# Mutating a nanobody against a Blautia ABC transporter ATP-binding protein

Target, a Blautia ABC transporter ATP-binding protein or one domain of it: MDEMCLEMCKITRWERGYRLILDHVDFSVHKKEKVLIRGKIQEDIRQMFLVASGVTAAQEGTCRISRAGIIPEQFPDLERMRAMDYLLLPLLTQGYERKQAWEQIKPVVKASTLWEKRMIYVKNLTAYEKVVLLSIAALSTEPEILLAGDGISKMTEEERKKYGTWISGRLADSGMAFAAFGNLWEDILCFDRICEIQNGHLLEIHNTREEKG

Starting nanobody: QVQLVESGGGSVQAGGSLRLSCAASGSISSINAMAWFRQAPGKGREGVAVIAGNTFYADAVKGRFTISQDNAKNTLYLQMNSLKPEDTAMYYCAALTYFPGPGIWNHPALVDYWGQGTQVTVSS

Backbone model:
């Protein structure tokens, strides 16, 4: 039985100008684990997220991930797509018919601020509403691991707290692993492990098992 | 703005191979993913393959098609092997400035730039 949901082995990533962002990084996330990735340089956090999610390639190393939901940092600025249309995309991609897909996600949408906005174009949603949209879409496939970028940094502090309460409820209802990428996540959720990117290396600075031990 | 120009389409017998190319030009630094879509007669456009950090494929083409790119030449490729009559379609190069991840890439509403298309016809 494989308990590991994300495994990065010797991940090495350069950026333009040959700045070394990740230097032979080893990282893993296990089933049910909540892990935070933080750091002083936002671009480093973003690049680690993009490699973990499969959006950007590492130049060296390997990354294996279980069936994942991805909450991207970049917001969709889709001119002609309504919120409801975006929400259906993950299930439609899996082969659901539109009606089936809607019936599956409708209860979660009704329990969110998006119910009243479901026919509004995505471009007209607030930053908070966009992150909720992206979260419901990512969760709709019932993933084994959820990866979240730094979209919450575009909310107000009050909105981040409201979102934290909401997403915590979603995470508590499942055996899903969770990896959050960004400094402000620490203000709204508790994590089993906290890791920090320093000079191309990933350092574990908090682990609840060690505190108990 | 981004311009995409496809080439390499044509007619081939079932079981044959074709290689499609797509040259990208313009403000290409804004592109986060490149993809191939296709449209069979009477049907909507459907995603075939996408390349970003990794590659992802529609189930119907897995193991037969390979997407690749040459970043130095800003060129996207689709190697199509073991072609079947149901692969007959107009094939479009596509560029995405927003790539949401592997689970929802293959819907045409996510595409920011399209090429003009190149016809692939597979005869029995």

The starting site spans target loop residues G54, V55 and P76 and a helical face bearing Y86, L89, P90 and T93. The nanobody's CDR2 meets the target backbone at G54 and V55, while CDR3 packs against V55, P76 and the helix. Numbering is sequential along each chain, without an antibody scheme.

All structures and binding effects here are computed, so experiments might show something different. Each design is made from the running best, initially the starting nanobody.

## CDR1 and the CDR2 backbone

The S29L design has predicted binding on par with the running best and is not kept. Neither serine nor leucine at this CDR1 position holds a contact with the target, so the added hydrophobic surface appears to lack a partner. Binder Y98 gains a hydrogen bond to the target Q74 backbone, without evident benefit.

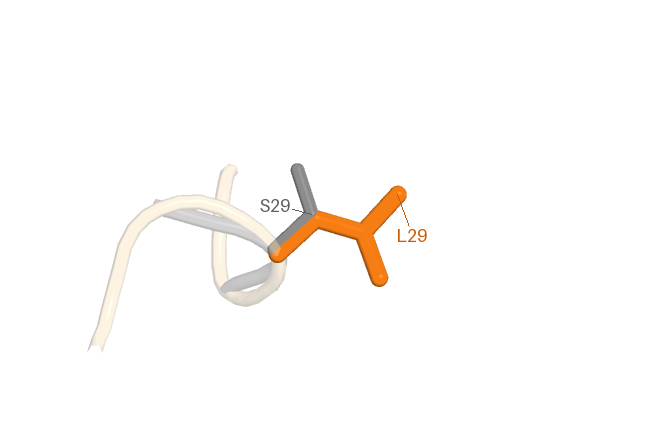
S29L with the old binder laid onto the new pose, old side chain gray and new orange; target residues, blue in close-ups, are too distant to draw here. Throughout, dashed lines are the polar contacts of just the one model drawn; the text goes by what most predictions agree on, which may be fewer bonds.

The predicted outcome of G53Y is a large loss of binding, and glycine stays. In CDR2, G53 makes backbone-to-backbone hydrogen bonds with target G54 and V55, whereas the tyrosine design cannot be placed reliably. Such a close approach between main chains probably leaves no room for an aromatic ring.

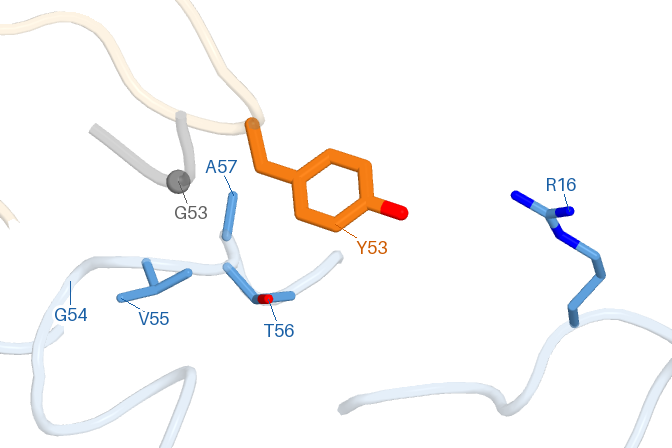
G53Y with target R16 and the stretch from G54 to A57.

## CDR3 along the hydrophobic surface

Given L110F, the design is expected to roughly equal the running best in binding, so leucine stays. Binder L110 rests against target L89, and phenylalanine also reaches L78 and Y86. The bond from binder Y98 to the target Q74 backbone appears again. This surface seems to accommodate a larger hydrophobic group without rewarding it.

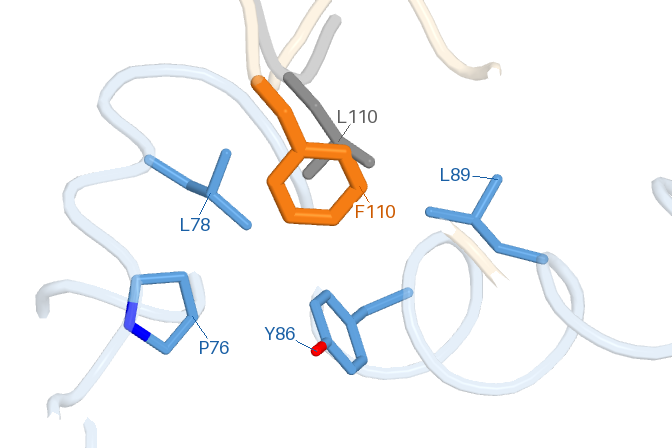
L110F with target P76, L78, Y86 and L89.

F99I is predicted to leave the nanobody binding far less tightly and is dropped. Binder F99 lies against target V55, and with isoleucine no dependable pose emerges. Both side chains are hydrophobic, which suggests that the ring's reach or flat shape matters.

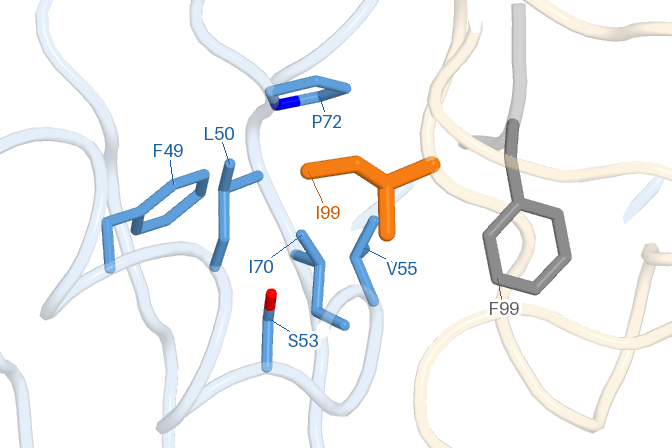
F99I with target F49, L50, S53, V55, I70 and P72.

For G103L, modelled binding is weaker than that of the running best, and the mutation is discarded. Binder G103 only grazes target P90 and T93, yet the leucine design has no well-defined placement. The loop may need glycine's small size or backbone freedom here.

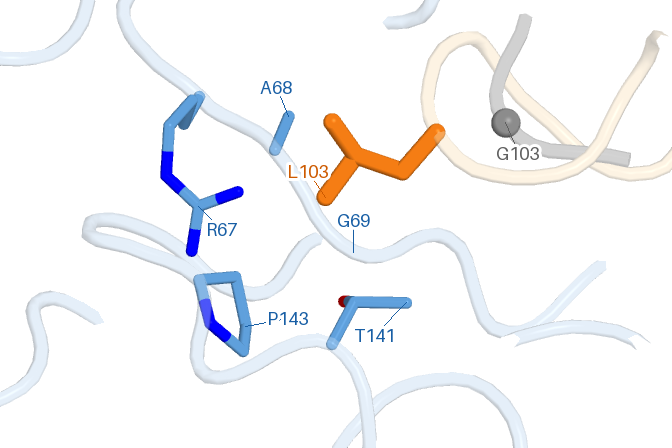
G103L with target R67, A68, G69, T141 and P143.

The computed outcome of P100Y is no real change in binding, so proline remains. Binder P100 lightly brushes target I70, P72 and Y86. Tyrosine packs against target P76 and L78, but binder Y98 loses its own contact with P76, so one interaction may simply replace another.

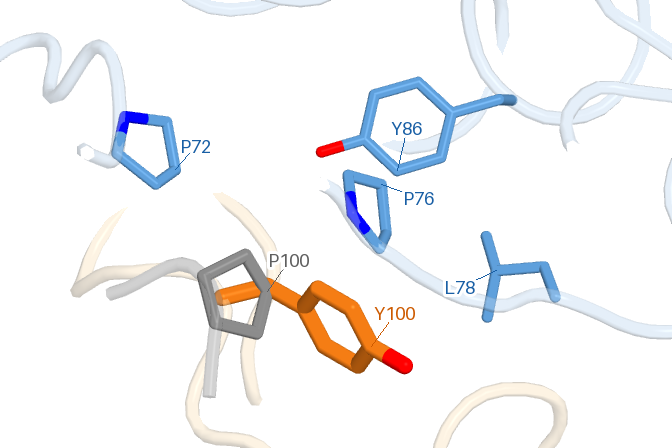
P100Y with target P72, P76, L78 and Y86.

With H107F, the design is expected to fall short of the running best in binding and is set aside. Binder H107 sits against target L89, while the phenylalanine design's pose is uncertain. A nonpolar ring might seem suited to a leucine neighbour, but histidine's polarity or smaller size may fit this spot better.

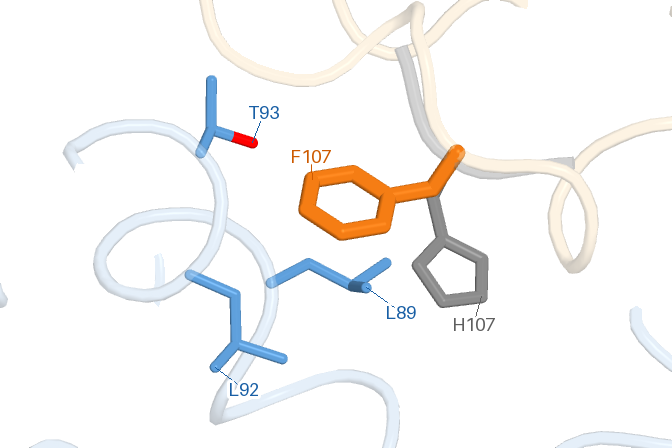
H107F with target L89, L92 and T93.

## The periphery of CDR1 and CDR2

S29D is predicted to leave the nanobody binding about as tightly and is not adopted. Aspartate, like serine, finds no lasting partner on the target. With both a hydrophobic and an acidic replacement making little difference, this position appears to lie outside the working interface.

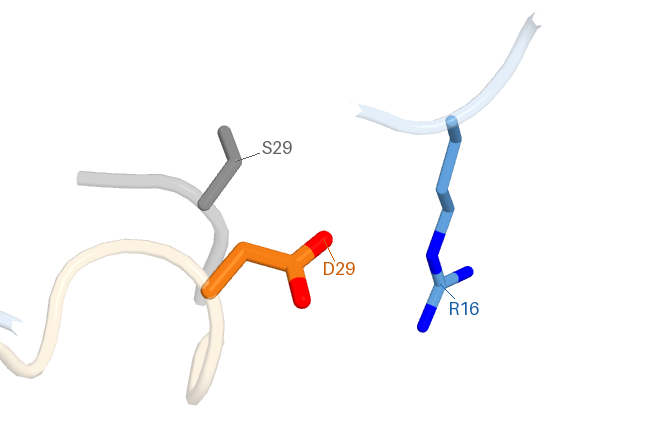
S29D with target R16.

The N32S design has computed binding level with the running best, and asparagine stays. In CDR1, N32 skims target Q74, while serine skims V55 instead. Exchanging one marginal contact for another plausibly costs little.

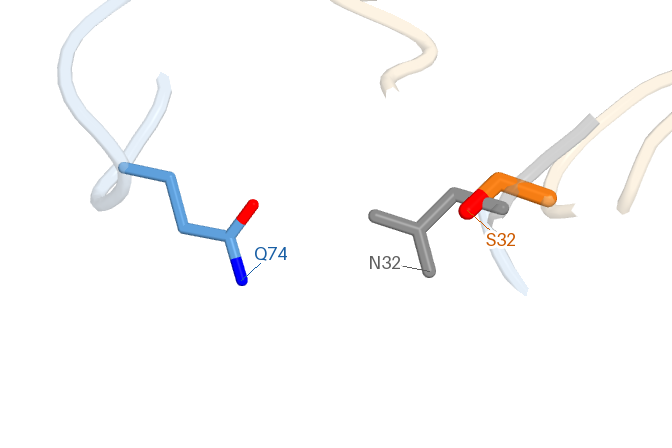
N32S with target Q74.

The predicted outcome of D59L is a gain in binding, and this design becomes the running best. Neither aspartate nor leucine at this CDR2 position is in sustained contact with the target. The mutation removes a negative charge, but the contacts do not explain the gain.

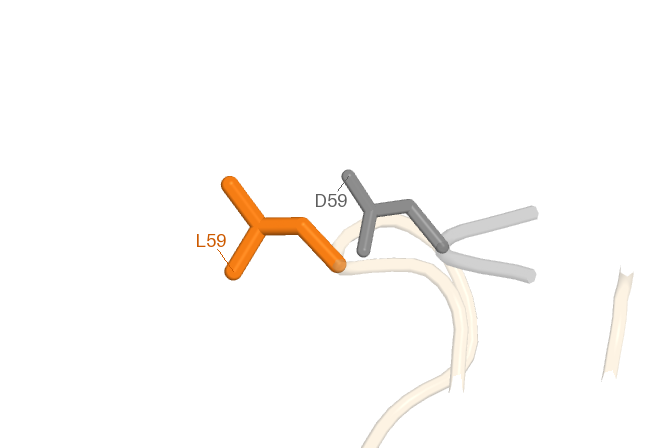
D59L, with no target residue near enough to draw.

## The target loops around G54 and Q74

Given F56Y and Y98F together, the design is expected to match the running best in binding, and neither is kept. In CDR2, F56 only brushes target G54, whereas tyrosine hydrogen bonds to its backbone. In CDR3, Y98 packs against target Q74, F75 and P76 and hydrogen bonds to Y86. Phenylalanine gives up that bond but extends the packing to P72 and Y86.

Elsewhere, binder N32 and T97 gain hydrogen bonds to target Q74, binder G53 and N54 lose their backbone bonds to target G54, and binder I104 leaves target Y86. Gains and losses may cancel, though neither mutation's effect is isolated.

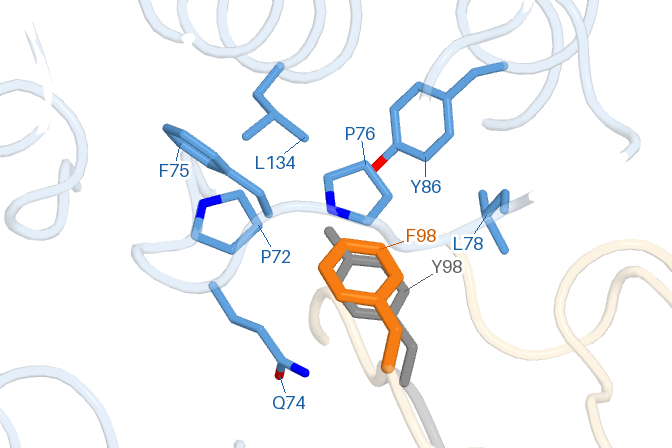
Y98F with target residues including Q74, F75, P76 and Y86.

Y98R with P102S is predicted to leave the nanobody binding less tightly, and both are dropped. Arginine hydrogen bonds to target Q74 but lacks tyrosine's packing along Q74 to P76 and its bond to Y86. Binder P102 grazes target S53 and I70, and serine grazes only I70. Lost ring packing is a plausible cause, although removing proline could also loosen CDR3.

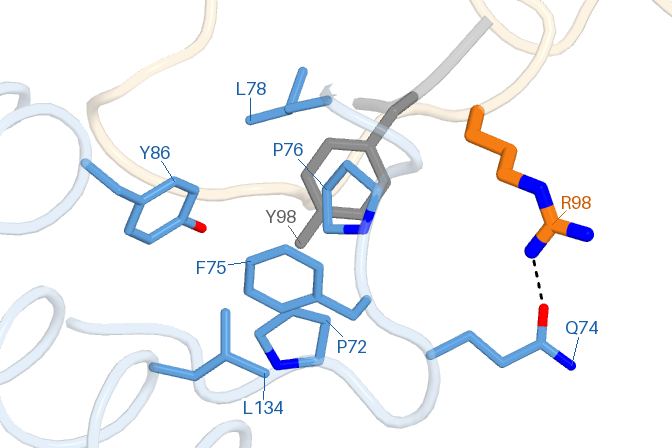
Y98R with target residues including Q74, F75, P76 and Y86.

For A52S, modelled binding is stronger than that of the running best, so it is carried forward with D59L. Binder A52 makes only glancing contact with target G54 and V55, while serine hydrogen bonds to the V55 backbone. A small hydroxyl probably suits this exposed main chain by supplying a polar partner with little bulk.

The neighbouring contacts also rearrange. Binder G53 and N54 lose their backbone-to-backbone bonds with this loop, N54 forms a different hydrogen bond to the target G54 backbone, and binder Y98 gains packing against target Y86.

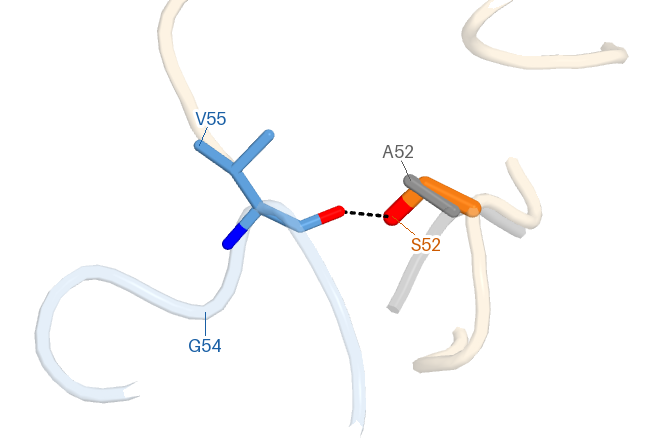
A52S with target G54 and V55.

## CDR3 across the target loops and helix

The computed outcome of F99R with A109V is a large loss of binding, and neither is retained. Beforehand, binder F99 packs against target V55, and binder A109 just reaches target L78 and M81. Afterwards, the complex has no reliable arrangement. Replacing a ring with a charge beside valine is a likely cause, consistent with F99I, but A109V could also contribute.

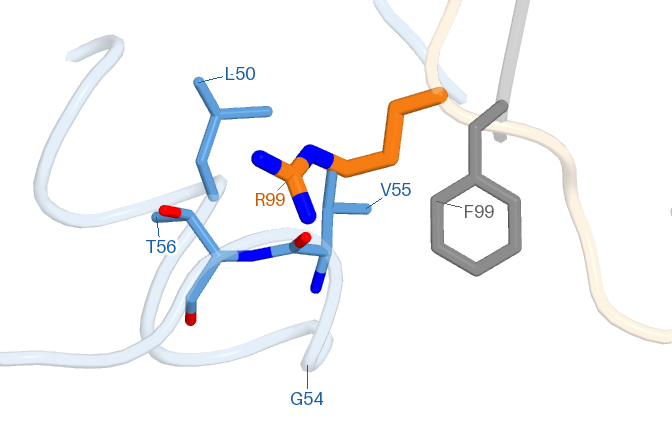
F99R laid onto the earlier design's pose, with target L50, G54, V55 and T56.

Given G103A, the design is expected to fall far short of the running best in binding, so glycine stays. The backbone of binder G103 now hydrogen bonds to target T93. Alanine loses that bond and only skims target A68, P90 and T93, while binder Y98 loses its packing against target Y86. As both a methyl group and leucine are unfavourable, the loop may depend on a geometry that glycine allows.

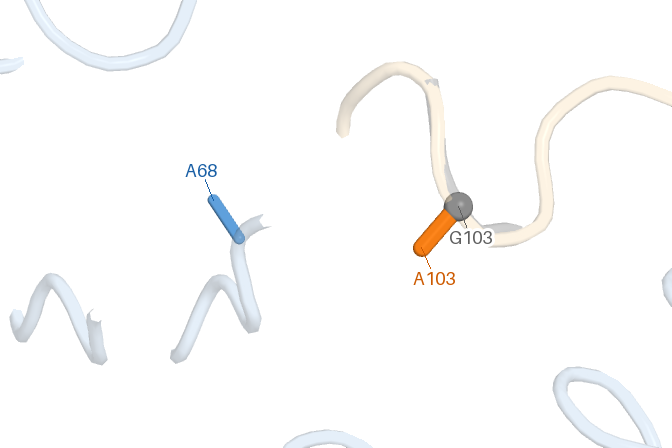
G103A with target A68.

A109I with L110M is predicted to leave the nanobody binding more tightly, and both join the running best. Where alanine grazes target L78 and M81, isoleucine packs against R80, M81, D85 and L89. Methionine keeps leucine's contact with target L89 but loses L78. Both new residues hydrogen bond through their backbones to target R80.

Binder D112 also gains a salt bridge with target R80, and binder F56 settles against target G54, while binder Y98 loses its hydrogen bond and packing with target Y86. Fuller packing and polar anchoring around R80 probably outweigh those losses, but neither mutation can be credited alone.

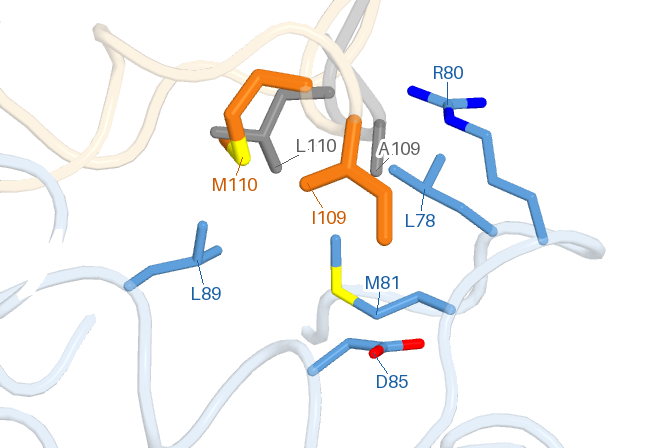
A109I and L110M with target L78, R80, M81, D85 and L89.

The Y98V design has predicted binding far weaker than that of the running best and is rejected. Binder Y98 hydrogen bonds to the target Q74 backbone and lies across Q74, F75, P76 and L78. Valine keeps only P76, and the pose shifts. Binder N54, P100 and H107 lose contacts with target T56, P72 and L92 respectively, although binder N106 gains a hydrogen bond to target T93. Valine appears too short to span the loop and keep the nanobody seated.

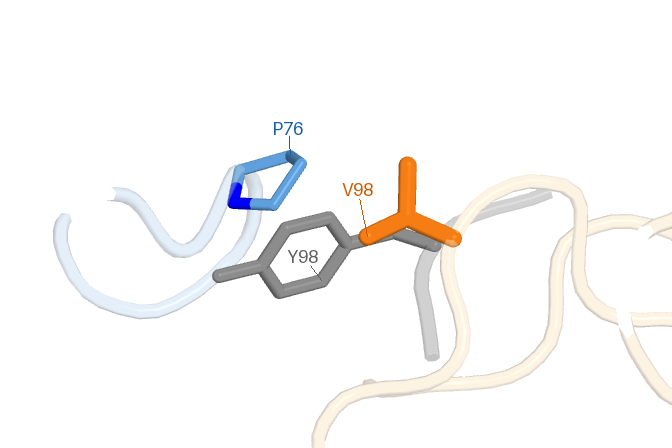
Y98V with target P76, the old binder laid onto the new pose.

## What the site asks of a binder

The best design overall carries A52S, D59L, A109I and L110M. It is predicted to bind far better than the starting nanobody, with a confidently modelled interface.

Final nanobody: QVQLVESGGGSVQAGGSLRLSCAASGSISSINAMAWFRQAPGKGREGVAVISGNTFYALAVKGRFTISQDNAKNTLYLQMNSLKPEDTAMYYCAALTYFPGPGIWNHPIMVDYWGQGTQVTVSS

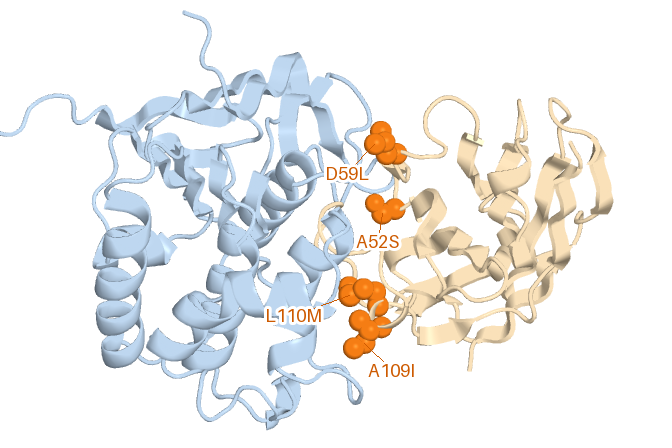
The whole final complex, target pale blue and binder pale orange, with side chains that differ from the start as orange spheres.

The predictions favor an interface carried mainly by CDR3, with aromatic rings at binder positions 98 and 99. The first spans the target loop from Q74 to L78, and the second covers target V55. Along the target helix, they favor keeping binder G103 beside T93 and binder H107 against L89 and L92. Binder I104 and N106 also pack on this helix, though alternatives are untested.

Near target R80, M81 and L89, the favored pairing is hydrophobic binder I109 and M110, with the binder backbone from 109 to 111 and acidic D112 engaging R80. At target G54 to T56, the predictions favor compact polar CDR2 residues, S52 and N54, bonding to the main chain with glycine between them. Binder L59 is also favored, for no visible structural reason.

The predictions argue against a bulky ring at binder position 53, adding a side chain at 103, phenylalanine at 107, and branched aliphatic replacements for the rings at 98 and 99. Arginine at either ring position also looks unfavourable, though that evidence comes only from paired mutations.